Side-chain swaps in an antibody Fv modelled against a streptococcal sensory transduction regulator

The starting design is an antibody Fv whose heavy chain (HC) and light chain (LC) sit across loops and helices of a sensory transduction regulator from Streptococcus. All structures and binding effects described here, however plausible, are computed rather than measured. Numbering is sequential along each chain, and residues without an HC or LC label belong to the target.

Target: MDQINEKFQQFLSGKNFVLKKQGTDHSWIYQGKLQITEFHMVDFAIQLDKEDKEAIYQIVFTNIAYCRNLKEYSEWVTLINELNVEQAGSYYFCIDNDGKVFLRHIGIVKDDLEQLFRILTSAGEVIRQASQKIEHQFGVTVIL

Starting design: VH: QVQLQESGPGLVKPSETLSLTCTVSGFSIDDLLMHWVRQAPGKGLEWLGVIFFGGKTRYNTPFTSRLTISVDTSKNQFSLKLSSVTAADTAVYYCARLPEGQDNHWGQGTLVTVSS VL: EIVLTQSPDFQSVTPKEKVTITCRASQSVRGNLHWYQQKPDQSPKLLIKHADELASGIPSRFSGSGSGTDFTLTINSLEAEDAATYYCQQIYSFPFTFGQGTKLEIK

LC Arg30 forms salt bridges with the helical residues Glu72 and Glu75 and lies against Phe138, whose backbone hydrogen-bonds to LC Asn32. LC Tyr92, LC Phe94 and LC Phe96 cover the stretch from Phe138 to Val140, while LC His50 and LC Asp52 meet Arg68, Asn69 and Lys71. The HC rests on the loop residues Glu38, Phe39 and Leu144.

Swapping LC Arg30 to Thr in CDR-L1 is expected to reduce affinity sharply. Arginine pairs with Glu72 and Glu75, whereas threonine is short and uncharged. The mutant cannot be placed reliably on the target, plausibly because this anchor is gone.

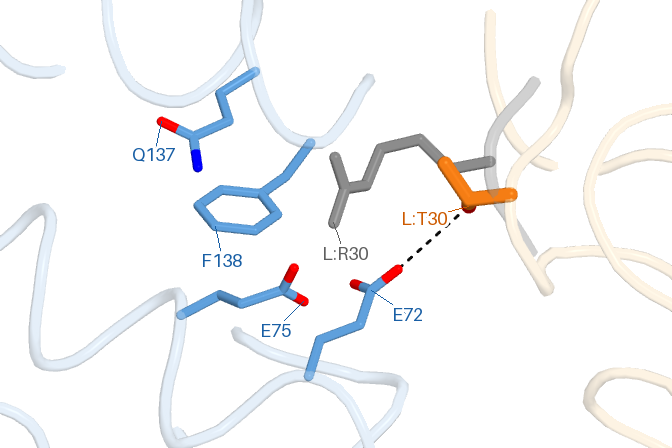
LC Arg30 to Thr, with the old side chain gray, the new one orange, and target Glu72, Glu75, Gln137 and Phe138 blue. Throughout, dashed lines are the polar contacts of just the one model drawn; the text goes by what most predictions agree on, which may be fewer bonds.

The mutant LC Arg30 to Tyr ranks far lower than the starting design and has no dependable binding geometry. A ring could in principle replace arginine's contact with Phe138, but bulk apparently cannot substitute for positive charge beside the glutamates.

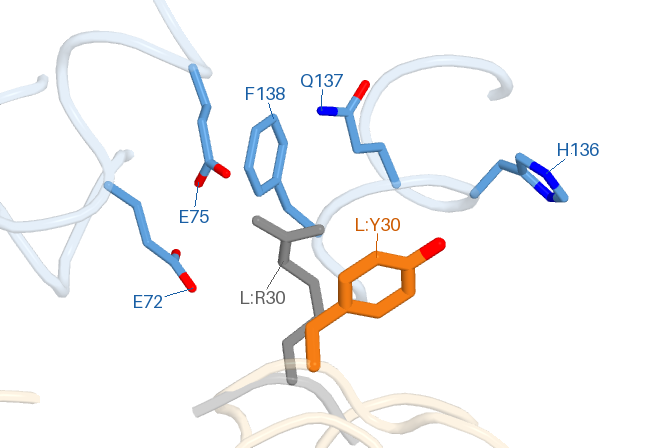
LC Arg30 to Tyr, with target Glu72, Glu75 and His136 through Phe138.

Changing LC Phe96 to Lys in CDR-L3 is predicted to be strongly deleterious. The phenylalanine lies against Val140, and with lysine no clear binding mode emerges. Placing a charge against this nonpolar side chain is probably costly.

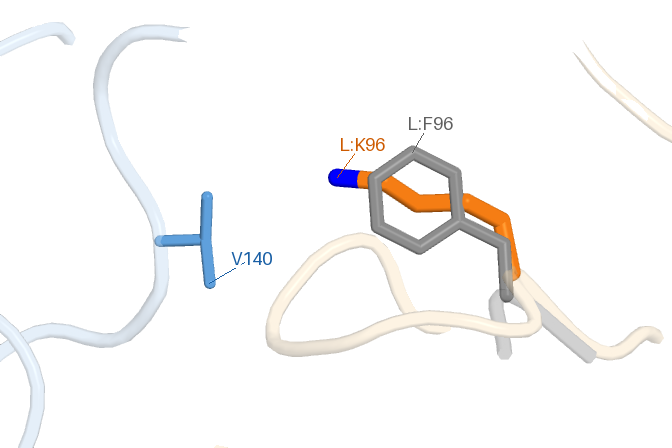
LC Phe96 to Lys, with target Val140.

A mutant combining LC Arg30 to Gln, LC Glu53 to Asp and LC Tyr92 to Pro ranks far worse, and its placement is uncertain. Glutamine lacks arginine's charge, while proline has neither the aromatic ring that covers Phe138 and Gly139 nor a backbone NH, and may disturb the backbone hydrogen bond to Val140. LC Glu53 has no stable target contact, making it a less likely cause, but the effects cannot be separated.

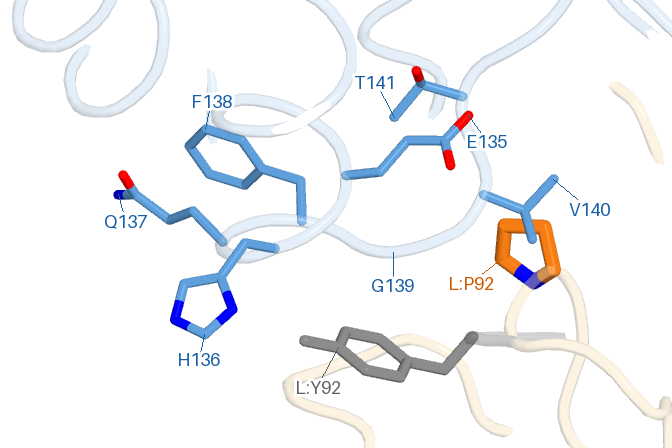
LC Tyr92 to Pro, overlaid on the earlier design's pose, with target Glu135 through Thr141.

With LC Gly31 to Tyr in CDR-L1, the modelled interface improves. Glycine only grazes Asn69 and Glu72, whereas tyrosine lies against Asn69, Lys71 and Glu72, apparently filling unused space. Nearby, LC His50 trades its packing against Asn69 for a backbone hydrogen bond, LC Asp52 also bonds to Asn69, and LC Arg30 reaches Gln137. This mutant becomes the working design.

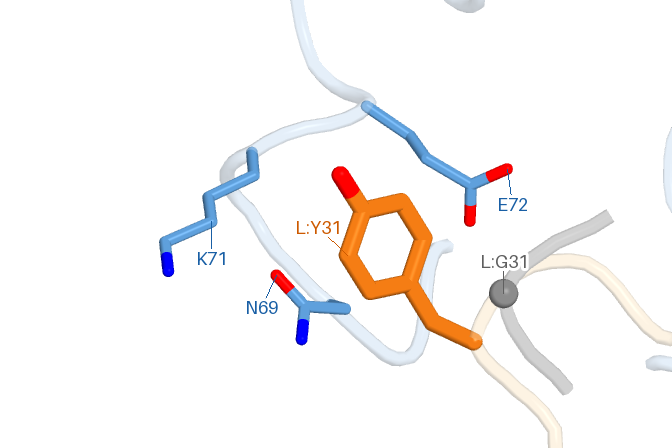
LC Gly31 to Tyr, with target Asn69, Lys71 and Glu72.

Swapping HC Glu100 to Thr in CDR-H3 is expected to enhance affinity. A salt bridge with Arg68 and packing against Leu144 give way to a backbone hydrogen bond to Arg68. LC Arg30 also loses contact with Gln137, and LC Ile91 with Arg68. These changes do not readily explain the gain. The swap is carried forward.

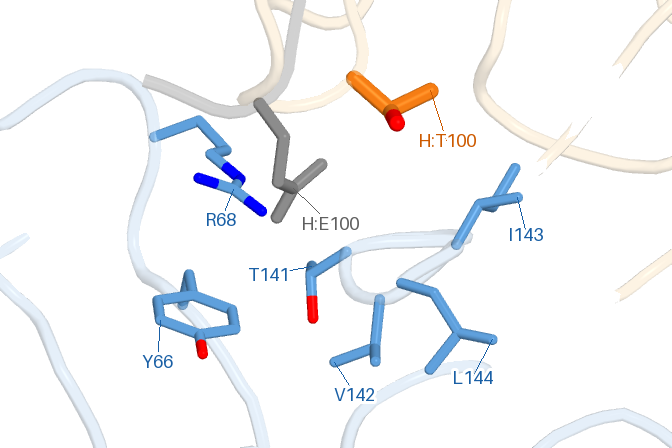
HC Glu100 to Thr, with target Tyr66, Arg68 and Thr141 through Leu144.

The mutant LC Tyr92 to Val ranks far below the working design. Tyrosine covers Phe138 and Gly139, hydrogen-bonds to the His136 backbone and pairs its own backbone with that of Val140. Valine yields no reliable pose, perhaps because its short, branched side chain both loses coverage and fits this loop poorly.

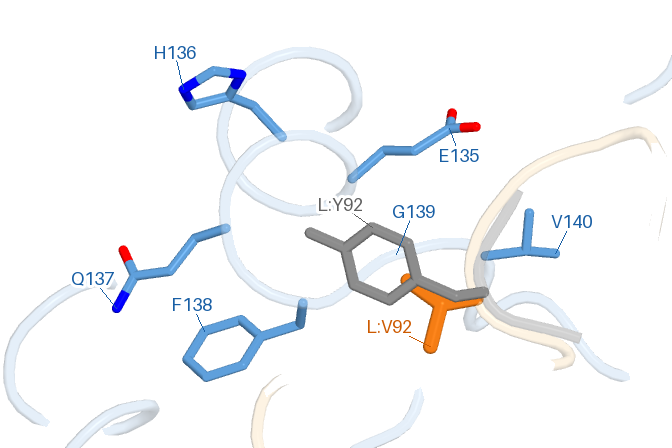
LC Tyr92 to Val, with target Glu135 through Val140.

When HC Phe52 to Ile, HC Arg58 to Met and LC His50 to Trp are combined, the modelled interface deteriorates markedly. In CDR-H2, isoleucine keeps the contacts with Phe39, Ile143 and Leu144, but methionine loses arginine's hold on Phe39. In CDR-L2, tryptophan still meets Arg68, yet neither it nor LC Asp52 hydrogen-bonds to Asn69. Either region could account for the decline.

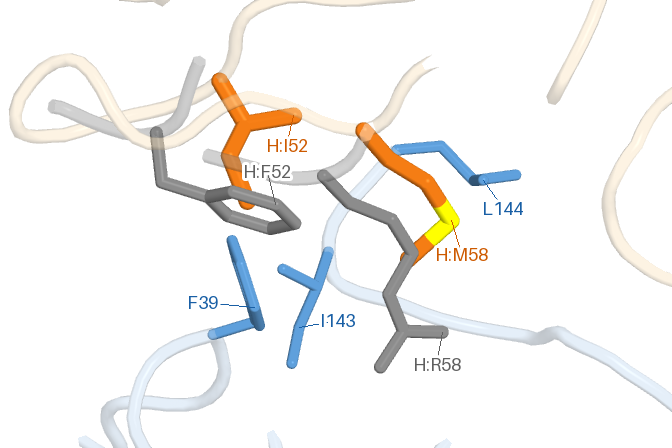
HC Phe52 to Ile and HC Arg58 to Met, with target Phe39, Ile143 and Leu144.

The combination of HC Gly101 to Asp, LC Tyr92 to Phe and LC Phe94 to Tyr is predicted to be beneficial. LC Phe92 gives up the hydrogen bond to His136 but preserves the packing and the backbone bond to Val140, and LC Tyr94 stays against Val140. HC Asp101, like the glycine, only skims Arg68, although their opposite charges may help, and HC Thr100 now rests against that arginine. No single swap can be credited, and all three enter the working design.

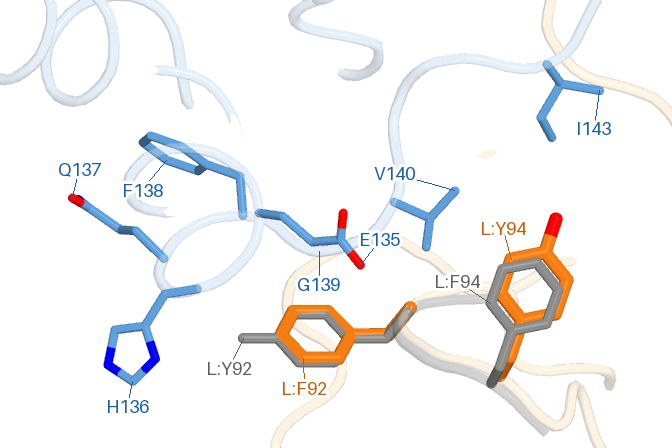
LC Tyr92 to Phe and LC Phe94 to Tyr, with target Glu135 through Val140 and Ile143.

Together, HC Pro99 to Asp, LC Arg30 to Gln and LC Asp52 to Ile are expected to reduce affinity greatly. The proline makes only marginal contact with Ile143, but the LC swaps remove the charged partners of Glu72, Glu75 and Lys71, along with the group that bonds to Asn69. Lost charge pairing is a plausible reason why the mutant finds no settled pose.

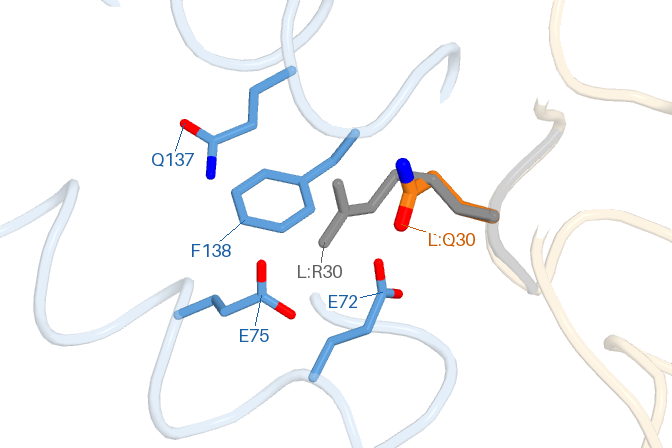
LC Arg30 to Gln, overlaid on the earlier design's pose, with target Glu72, Glu75, Gln137 and Phe138.

Changing LC Ser93 to Thr in CDR-L3 is predicted to be neutral. Either residue merely brushes Val140, so the added methyl group seems to have little to engage. Serine stays.

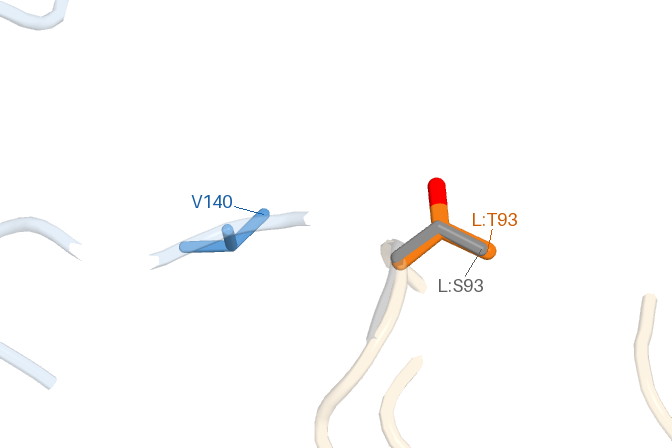
LC Ser93 to Thr, with target Val140.

The mutant HC Asp31 to Lys, in CDR-H1, ranks lower. Aspartate lightly touches Leu144, whereas lysine makes no lasting contact. The charge reversal may be unfavorable near the target's Lys33.

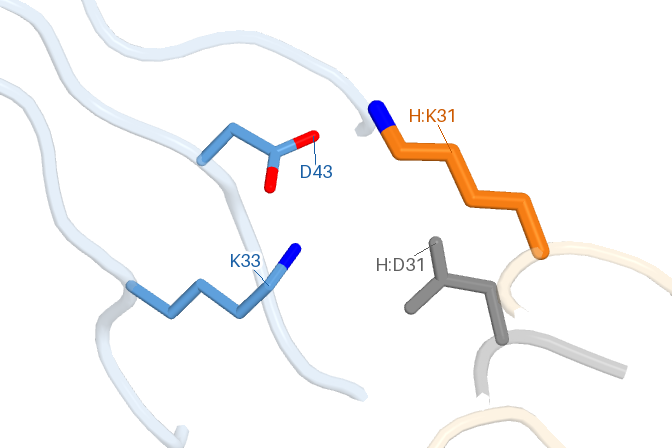
HC Asp31 to Lys, with target Lys33 and Asp43.

With HC Leu32 to Asp, the modelled interface deteriorates. Contact with Leu144 remains slight, but HC Thr100 no longer lies against Arg68, and LC His50 and LC Asp52 lose their hydrogen bonds to Asn69. The leucine may therefore act indirectly, supporting the shape of the binding loops.

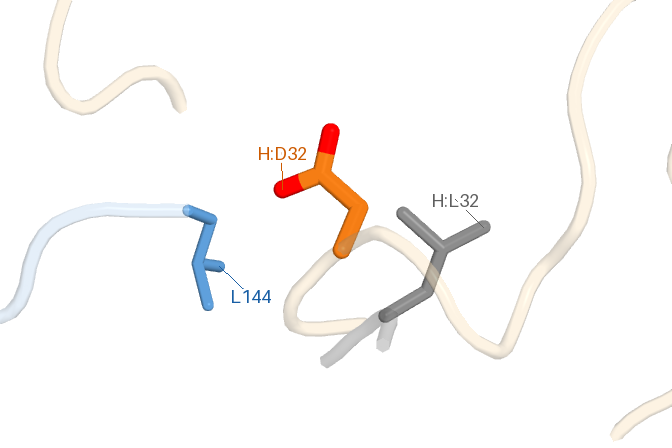
HC Leu32 to Asp, with target Leu144.

Swapping HC Thr100 to Gly is expected to leave affinity about unchanged. Threonine lies against Arg68 and Ile143, while glycine scarcely reaches Arg68. The earlier gain here may thus owe more to removing glutamate than to threonine's own packing. Threonine is retained.

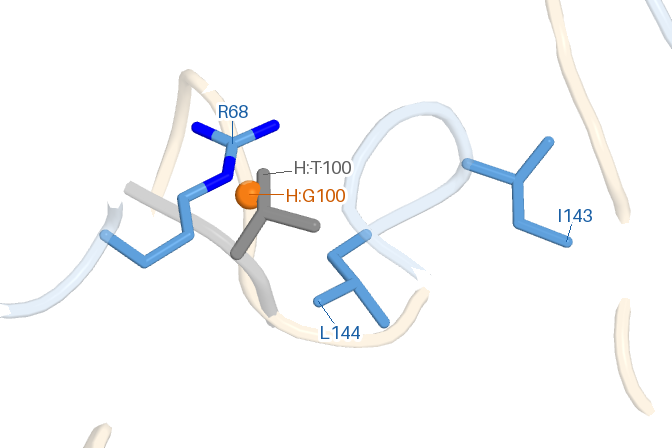
HC Thr100 to Gly, with target Arg68, Ile143 and Leu144.

A mutant carrying HC Asp31 to Glu, HC Phe52 to Thr and LC Phe92 to Asn ranks worse. HC Glu31 gains a salt bridge with Lys33 but approaches the like charge of Asp43. HC Thr52 still meets Phe39, now joined by HC Leu33 and HC Val50, while HC Thr100 loses its packing against Arg68. LC Asn92 keeps the backbone bond to Val140 but no longer covers Phe138 and Gly139. That lost coverage may contribute to the decline, although a ring here is evidently not required for a defined pose.

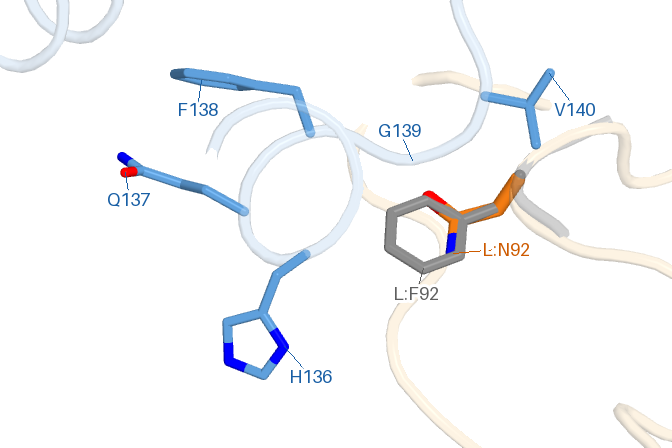
LC Phe92 to Asn, with target His136 through Val140.

The best design overall carries HC Glu100 to Thr, HC Gly101 to Asp, LC Gly31 to Tyr, LC Tyr92 to Phe and LC Phe94 to Tyr. It ranks far higher than the starting design, and its interface is predicted with confidence.

Final design: VH: QVQLQESGPGLVKPSETLSLTCTVSGFSIDDLLMHWVRQAPGKGLEWLGVIFFGGKTRYNTPFTSRLTISVDTSKNQFSLKLSSVTAADTAVYYCARLPTDQDNHWGQGTLVTVSS VL: EIVLTQSPDFQSVTPKEKVTITCRASQSVRYNLHWYQQKPDQSPKLLIKHADELASGIPSRFSGSGSGTDFTLTINSLEAEDAATYYCQQIFSYPFTFGQGTKLEIK

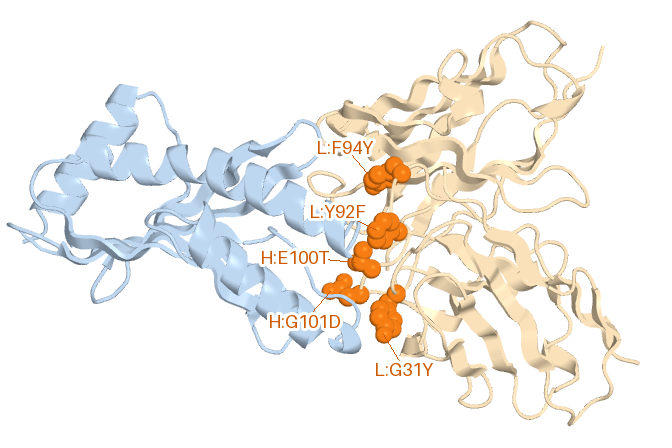
The final complex, with the target pale blue, the binder pale orange and side chains that differ from the start as orange spheres.

Against this target, the predictions favor an LC that combines matched charges with aromatic packing. LC Arg30 pairs with Glu72 and Glu75, LC Asp52 pairs with Lys71, and LC Tyr31 covers the surface around Asn69, with LC Asn32 and LC His50 adding hydrogen bonds. Aromatic side chains at LC positions 92, 94 and 96 suit the stretch from Phe138 to Val140, and the hydroxyl at LC 92 appears dispensable. HC Phe52, HC Lys56 and HC Arg58 gather around Phe39, HC Leu33 meets Ile143 and Leu144, and a small, uncharged residue is preferred to glutamate at HC 100. The predictions chiefly disfavor replacing LC Arg30, removing the ring at LC 92 and putting lysine at LC 96. Lysine at HC 31 and aspartate at HC 32 are also best avoided, even though those positions hardly contact the target.